A tryptophan on a strand marks the binding site on nicotinamide riboside kinase 2 isoform X1 from Planococcus citri. The site also takes in aliphatic strand residues, helices bearing charged side chains, and a loop with a cysteine and a histidine.

Target sequence: MSSWIVVGFGGVTCGGKTTISNELHKMIPNSVIIHQDDYFHPMGSEVLEYIEEVQHYNWDTVTAIDSERMINDVKQIISCKSHGDGGVLIVEGTLVLHIEQLRRLCDFKYYLTLPYTISKQRRCRKNYEIPDPPLNFDKIVWPAYLRHTEQLEQLDSTIRFVDTNDNDESTVIRNIMSDLSSVRTFNTPSNR

Starting minibinder, 64 residues: NEEEEKIAEILKEIALKLIPKLDEEDEIAKDIELRSALRKFERNGNLKPLIELLKSIVEAVKKQ

Modelled complex:
Amino acid sequence: MSSWIVVGFGGVTCGGKTTISNELHKMIPNSVIIHQDDYFHPMGSEVLEYIEEVQHYNWDTVTAIDSERMINDVKQIISCKSHGDGGVLIVEGTLVLHIEQLRRLCDFKYYLTLPYTISKQRRCRKNYEIPDPPLNFDKIVWPAYLRHTEQLEQLDSTIRFVDTNDNDESTVIRNIMSDLSSVRTFNTPSNR
Amino acid sequence: NEEEEKIAEILKEIALKLIPKLDEEDEIAKDIELRSALRKFERNGNLKPLIELLKSIVEAVKKQ
């Protein structure tokens, strides 16, 4: 029905999801990226859980994301006929794969991992102008990541876990391009 | 800053005039990308994603 290949990227904060997605988009002219970061509920929303100990909202849970709006945007893209004989939709975000409807739409699923120390260091640099509250990473972000990682290991054996500390970006990209090439979107019947 | 906000608003207005000229797939995709680029500007003041998006919209219109 749809000629779109859907690629989902989940995983650790600052694990390279956005960087890898942007590089794939440059390599695949008929591609679109949807960023989960664009779908968080606004501050003050009643669905957001406030954590008094940290003095911060819990942004690291599925309920912080407007999943319905994100799912609808994904469905809008894939319901269109793609240019040529196929398009690639890249859906990236920490919790993309934890939203069942998004996960089920993905043809390929990658979950990026990092060691604690590297993830924390990168998170601090990313937010240096508006830093996280002091306890946010250790009380909310990292524990949520560990829980979410364990959940996915049990949910879907087709998810490829990628240690982005041990694998450089070009190797990850090459492996993803190999996966995409194995499926080819032009499965037209042969005249044979 | 105030100058950059004015620039972003002009780029947004141009994009909104051009996006409807695209076919359905490109229109939907570019609208989603525009919302993303505007949020990036709001978050960190970076105009580059919006500029690059506008370039891609212009190219897509020229090919149609």

All structures and binding effects described here are computed rather than measured.

The binder initially engages through its second helix. Its E24, E25 and D26 meet the target loop spanning C80 to H83, and E25 also touches target W4. Binder I28, A29 and I32 cover target V32, I34, D73, Q76 and I77. Binder R35 pairs with target D73, while S36 and R39 reach target D38. Each design is compared with the reference, the best binder so far.

Replacing I with R at position 28 and R with E at position 39 presumably makes the binder far inferior to the reference. No reliable complex emerges. Binder I28 lies against target Q76 and I77, and R39 against target D38, so a partly buried charge and repulsion between acids are both plausible causes.

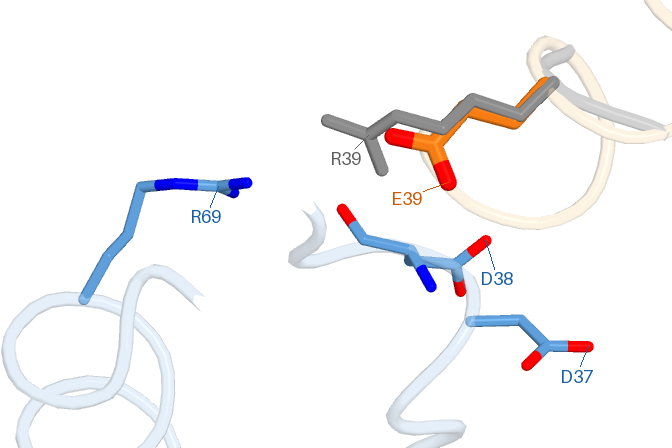
R to E at position 39 is overlaid on the earlier pose near target D37, D38 and R69, with the old side chain gray, the new one orange and target residues blue. The close-ups each come from a single predicted structure, whose polar contacts are dashed; the description keeps to bonds found in a majority of the models.

In this model, A to I at position 29 appears to leave the binder far better at binding. Alanine touches only target V32, whereas isoleucine also reaches W4, probably filling hydrophobic space beside these strand residues. Binder K40 also gains a salt bridge to target D38. This design becomes the reference.

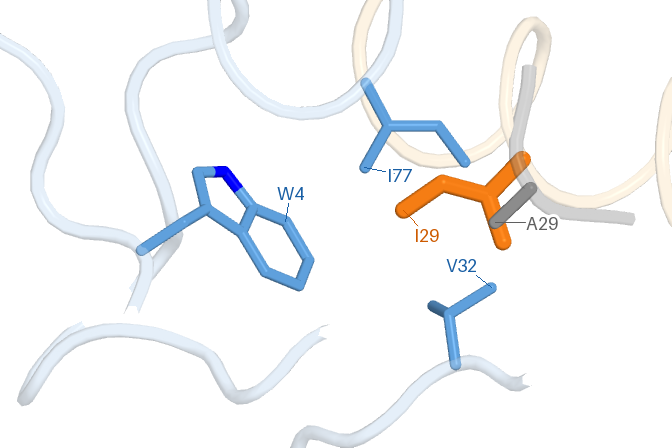
A to I at position 29 is shown with target W4, V32 and I77.

After I to S at position 28 and I to M at position 29, predicted affinity is far lower. The binder has no convincing placement. Serine may be too small and polar to cover target Q76 and C80, and flexible methionine may fit target W4 and V32 less snugly.

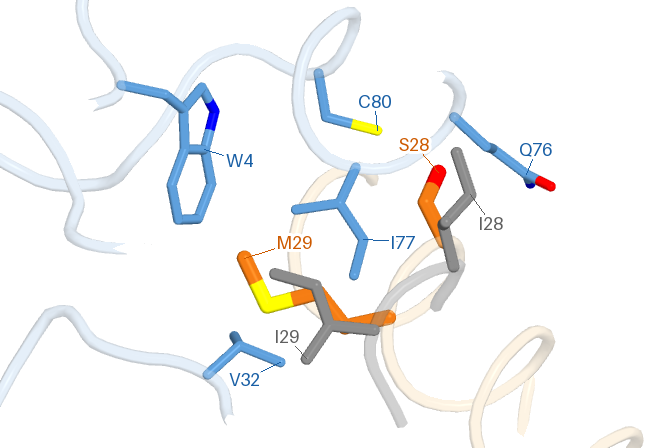
I to S at position 28 and I to M at position 29 appear with target W4, V32, Q76 and C80.

With D to F at position 23 and E to K at position 25, modelled binding gets worse. Binder loop residue 23 loses its hydrogen bond to target H83 and finds no steady partner. Binder K25 keeps target C80 but trades S82 and H83 for the K81 backbone. Releasing the histidine likely contributes.

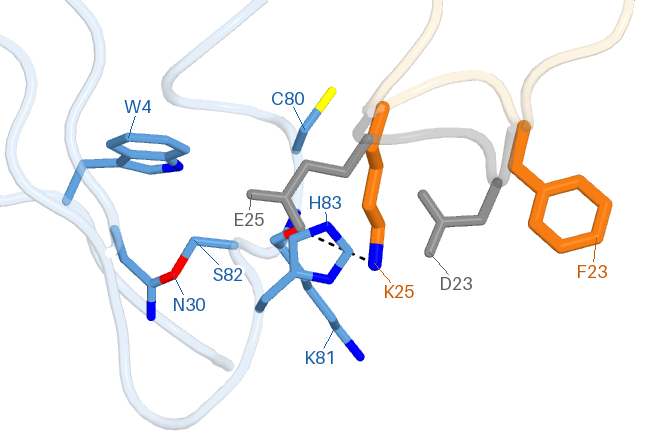
D to F at position 23 and E to K at position 25 are shown with target C80, K81, S82 and H83.

The binder with I to V at position 28 and S to K at position 36 is expected to bind about as avidly as the reference. Valine preserves packing on target Q76 and C80. Lysine exchanges a hydrogen bond to target D38 for a salt bridge and touches Y39, but binder I29 leaves target W4, perhaps offsetting this. Neither replacement is kept.

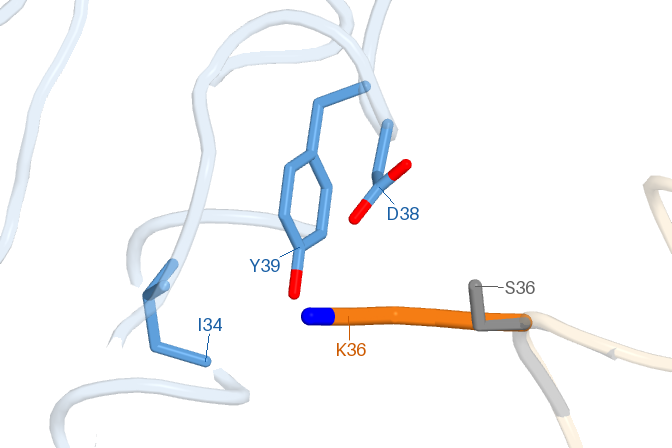
S to K at position 36 appears with target I34, D38 and Y39, the old binder overlaid on the new pose.

Together, I to M at position 32 and E to I at position 33 are predicted to weaken binding greatly. No dependable structure results. Binder E33 only grazes target V32, while binder I32 rests on target D73 and I77, making methionine the likelier cause, though it is not tested alone.

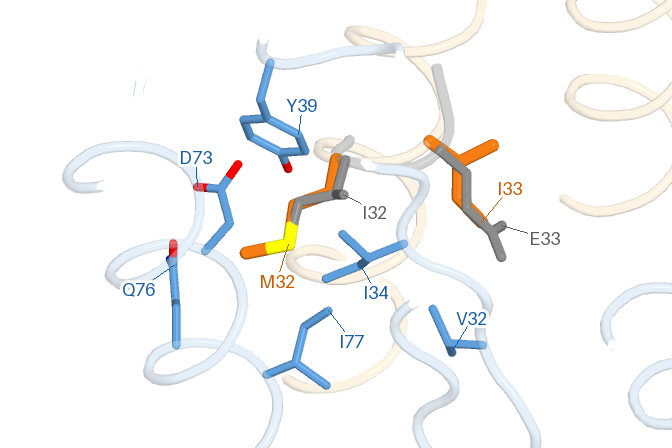
I to M at position 32 and E to I at position 33 are shown with target V32, I34, D73 and I77.

Combining R to Q at position 35 with R to L at position 43 makes predicted binding inferior to the reference. Neither new side chain holds a steady contact. Salt bridges to target D73 and D38 disappear, suggesting a cost to leaving these acids less well paired.

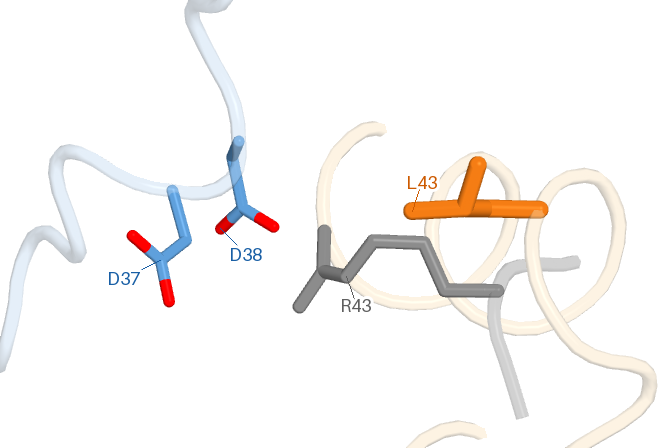
R to L at position 43 appears with target D37 and D38.

In this model, R to D at position 39 appears to leave the binder worse at binding. Arginine lies against target D38 and hydrogen bonds to its backbone, whereas aspartate scarcely reaches D38 or R69. A short acid probably suits this spot poorly, despite removing a positive charge near target R69.

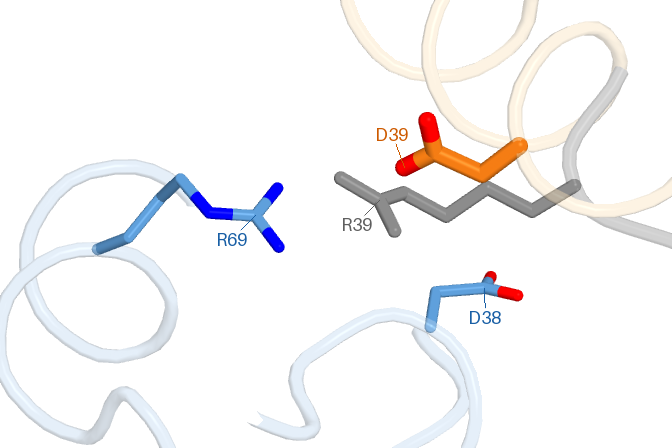
R to D at position 39 is shown with target D38 and R69.

After R to K at position 35, computed affinity is lower. Lysine retains the charge but loses the salt bridge to target D73. The pairing therefore seems to need arginine's reach or its broad, hydrogen-bonding guanidinium group.

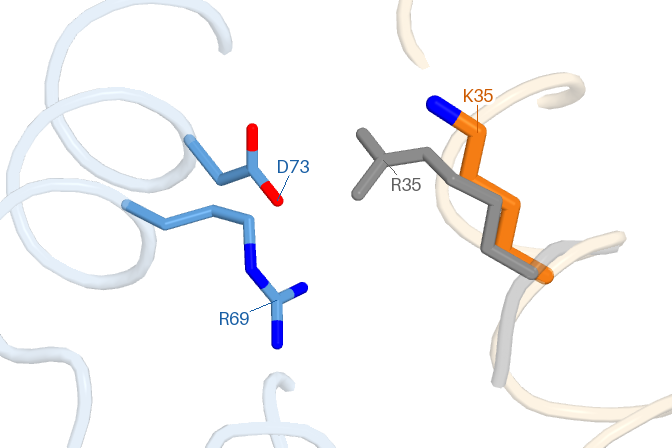
R to K at position 35 appears with target R69 and D73.

With I to K at position 32 and R to N at position 43, predicted binding gets much worse. The model cannot place the binder reliably. Lysine would bring charge against target I77, and asparagine cannot reproduce the salt bridge from binder R43 to target D38.

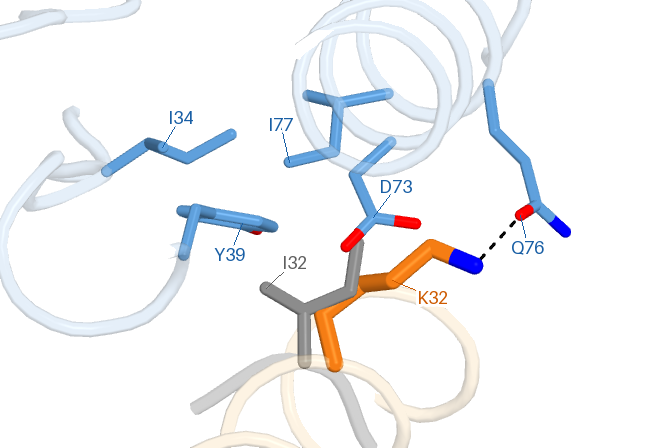
I to K at position 32 is shown with target I34, D73 and I77.

The binder with I to E at position 32 is expected to bind far less avidly than the reference. This replacement alone leaves no credible complex. Glutamate would put an acid beside target D73 and remove hydrophobic cover from I77. As designs with methionine or lysine here also fare badly, both shape and hydrophobicity may matter.

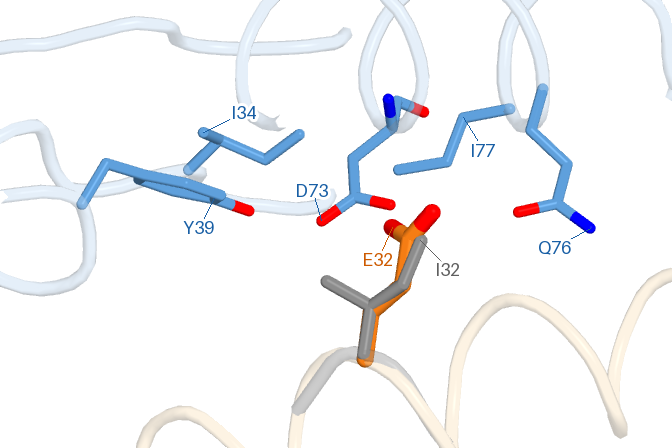
I to E at position 32 is overlaid on the earlier pose near target I34, D73 and I77.

Together, D to P at position 26 and R to F at position 39 are predicted to weaken binding. Aspartate only skims target H83. Proline meets target C80, but neighbouring binder E25 loses contacts with that loop, possibly through local backbone distortion. Phenylalanine still touches target D38 but cannot form arginine's hydrogen bond.

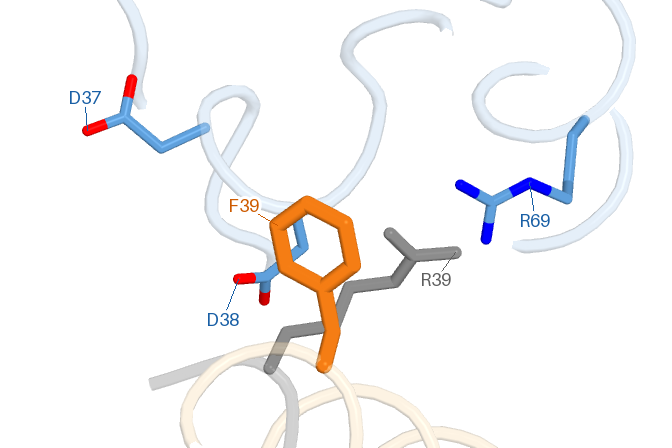
R to F at position 39 appears with target D37, D38 and R69.

Combining E to N at position 25 with I to M at position 28 makes modelled binding inferior to the reference. Methionine keeps the contacts with target Q76 and C80. The shorter asparagine, like lysine earlier, leaves target S82 and H83 for the K81 backbone, which may explain the loss.

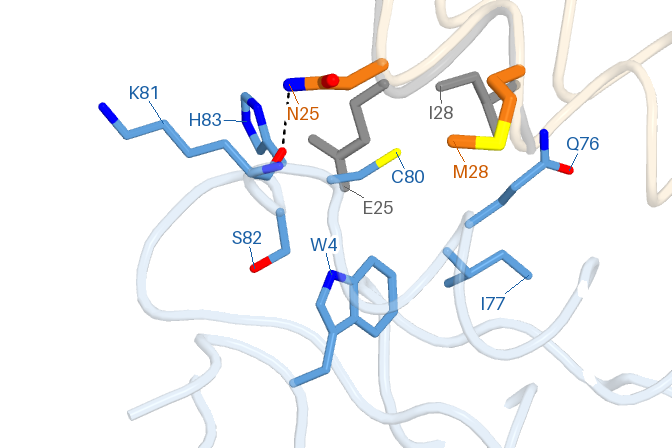
E to N at position 25 and I to M at position 28 are shown with target Q76, C80, K81 and H83.

In this model, E to I at position 25 and S to P at position 36 appear to leave the binder far worse at binding. No trustworthy arrangement is found. The new side chains cannot supply the former hydrogen bonds to target H83 and D38, and proline may break the binding helix.

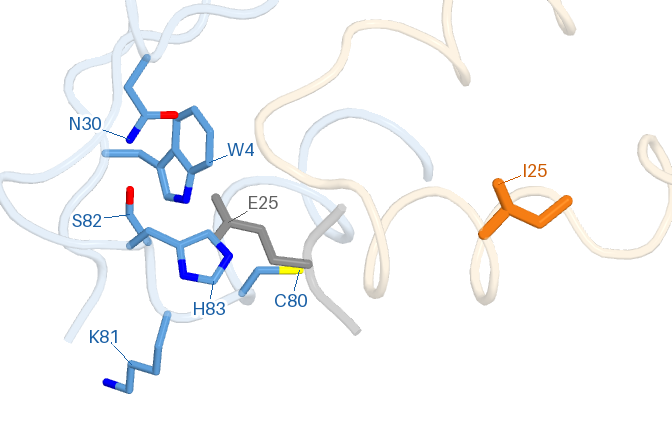
E to I at position 25 is overlaid on the earlier pose near target W4, C80, S82 and H83.

After E to Q at position 25 and R to F at position 43, predicted affinity is about the same. Glutamine matches glutamate in length and keeps the hydrogen bond to the target H83 backbone. Phenylalanine gives up target D37 and D38, suggesting that binder R43 is dispensable. The reference is unchanged.

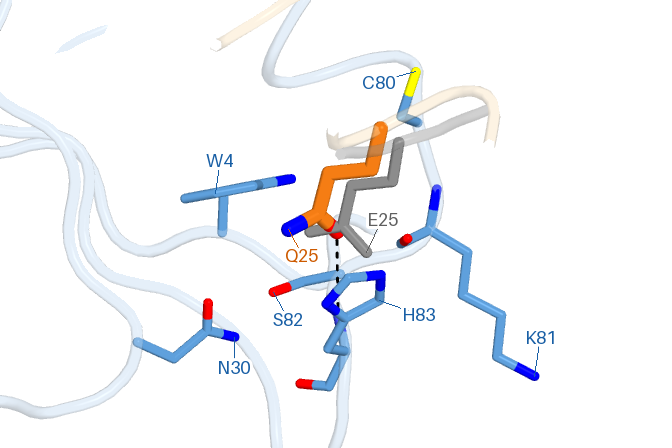
E to Q at position 25 appears with target W4, C80, S82 and H83.

With E to F at position 33 and S to I at position 36, predicted binding gets much better. Where glutamate hardly reaches target V32, phenylalanine lies against both V32 and I34. Isoleucine exchanges serine's hydrogen bond for packing against target D38 and Y39. The broader hydrophobic contact probably outweighs the lost polar bonds, including those of binder R43, although neither replacement can be credited alone. Both are kept.

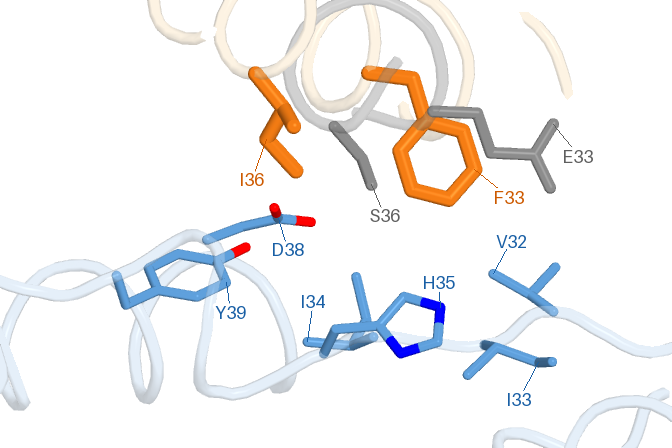
E to F at position 33 and S to I at position 36 are shown with target V32, I34, D38 and Y39.

The best design overall combines A to I at position 29, E to F at position 33 and S to I at position 36. Its interface is confidently modelled, and it is predicted to bind far better than the start.

Final sequence: NEEEEKIAEILKEIALKLIPKLDEEDEIIKDIFLRIALRKFERNGNLKPLIELLKSIVEAVKKQ

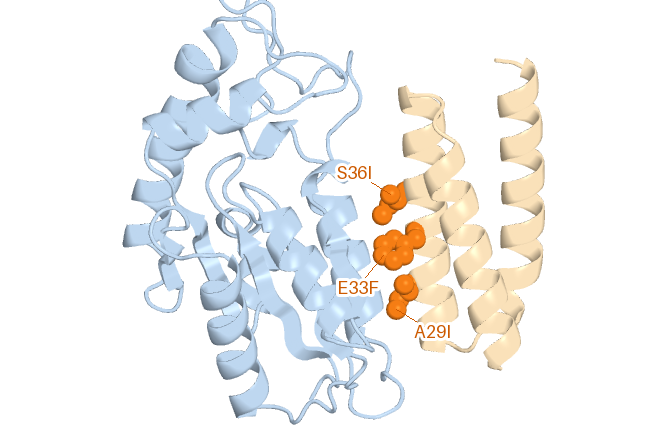
The final complex shows the target in pale blue and the binder in pale orange, with side chains that differ from the start as orange spheres.

The predictions favor a helix with a hydrophobic face: isoleucine at 29 against target W4, V32 and I77, isoleucine at 32 against target D73 and I77, and phenylalanine at 33 together with isoleucine at 36 over target V32, I34 and Y39. Binder position 28 suits isoleucine and seems to tolerate valine. Around this face, they favor glutamate or glutamine at 25 for target H83, arginine at 35 for target D73, and arginine at 39 to hydrogen bond to the target backbone, at F40 in the final design. They disfavor an acid at binder position 32 or 39 and lysine at 35. On the weaker evidence of paired replacements, they also disfavor polar residues at 28, lysine or methionine at 32, and proline in the binding helix.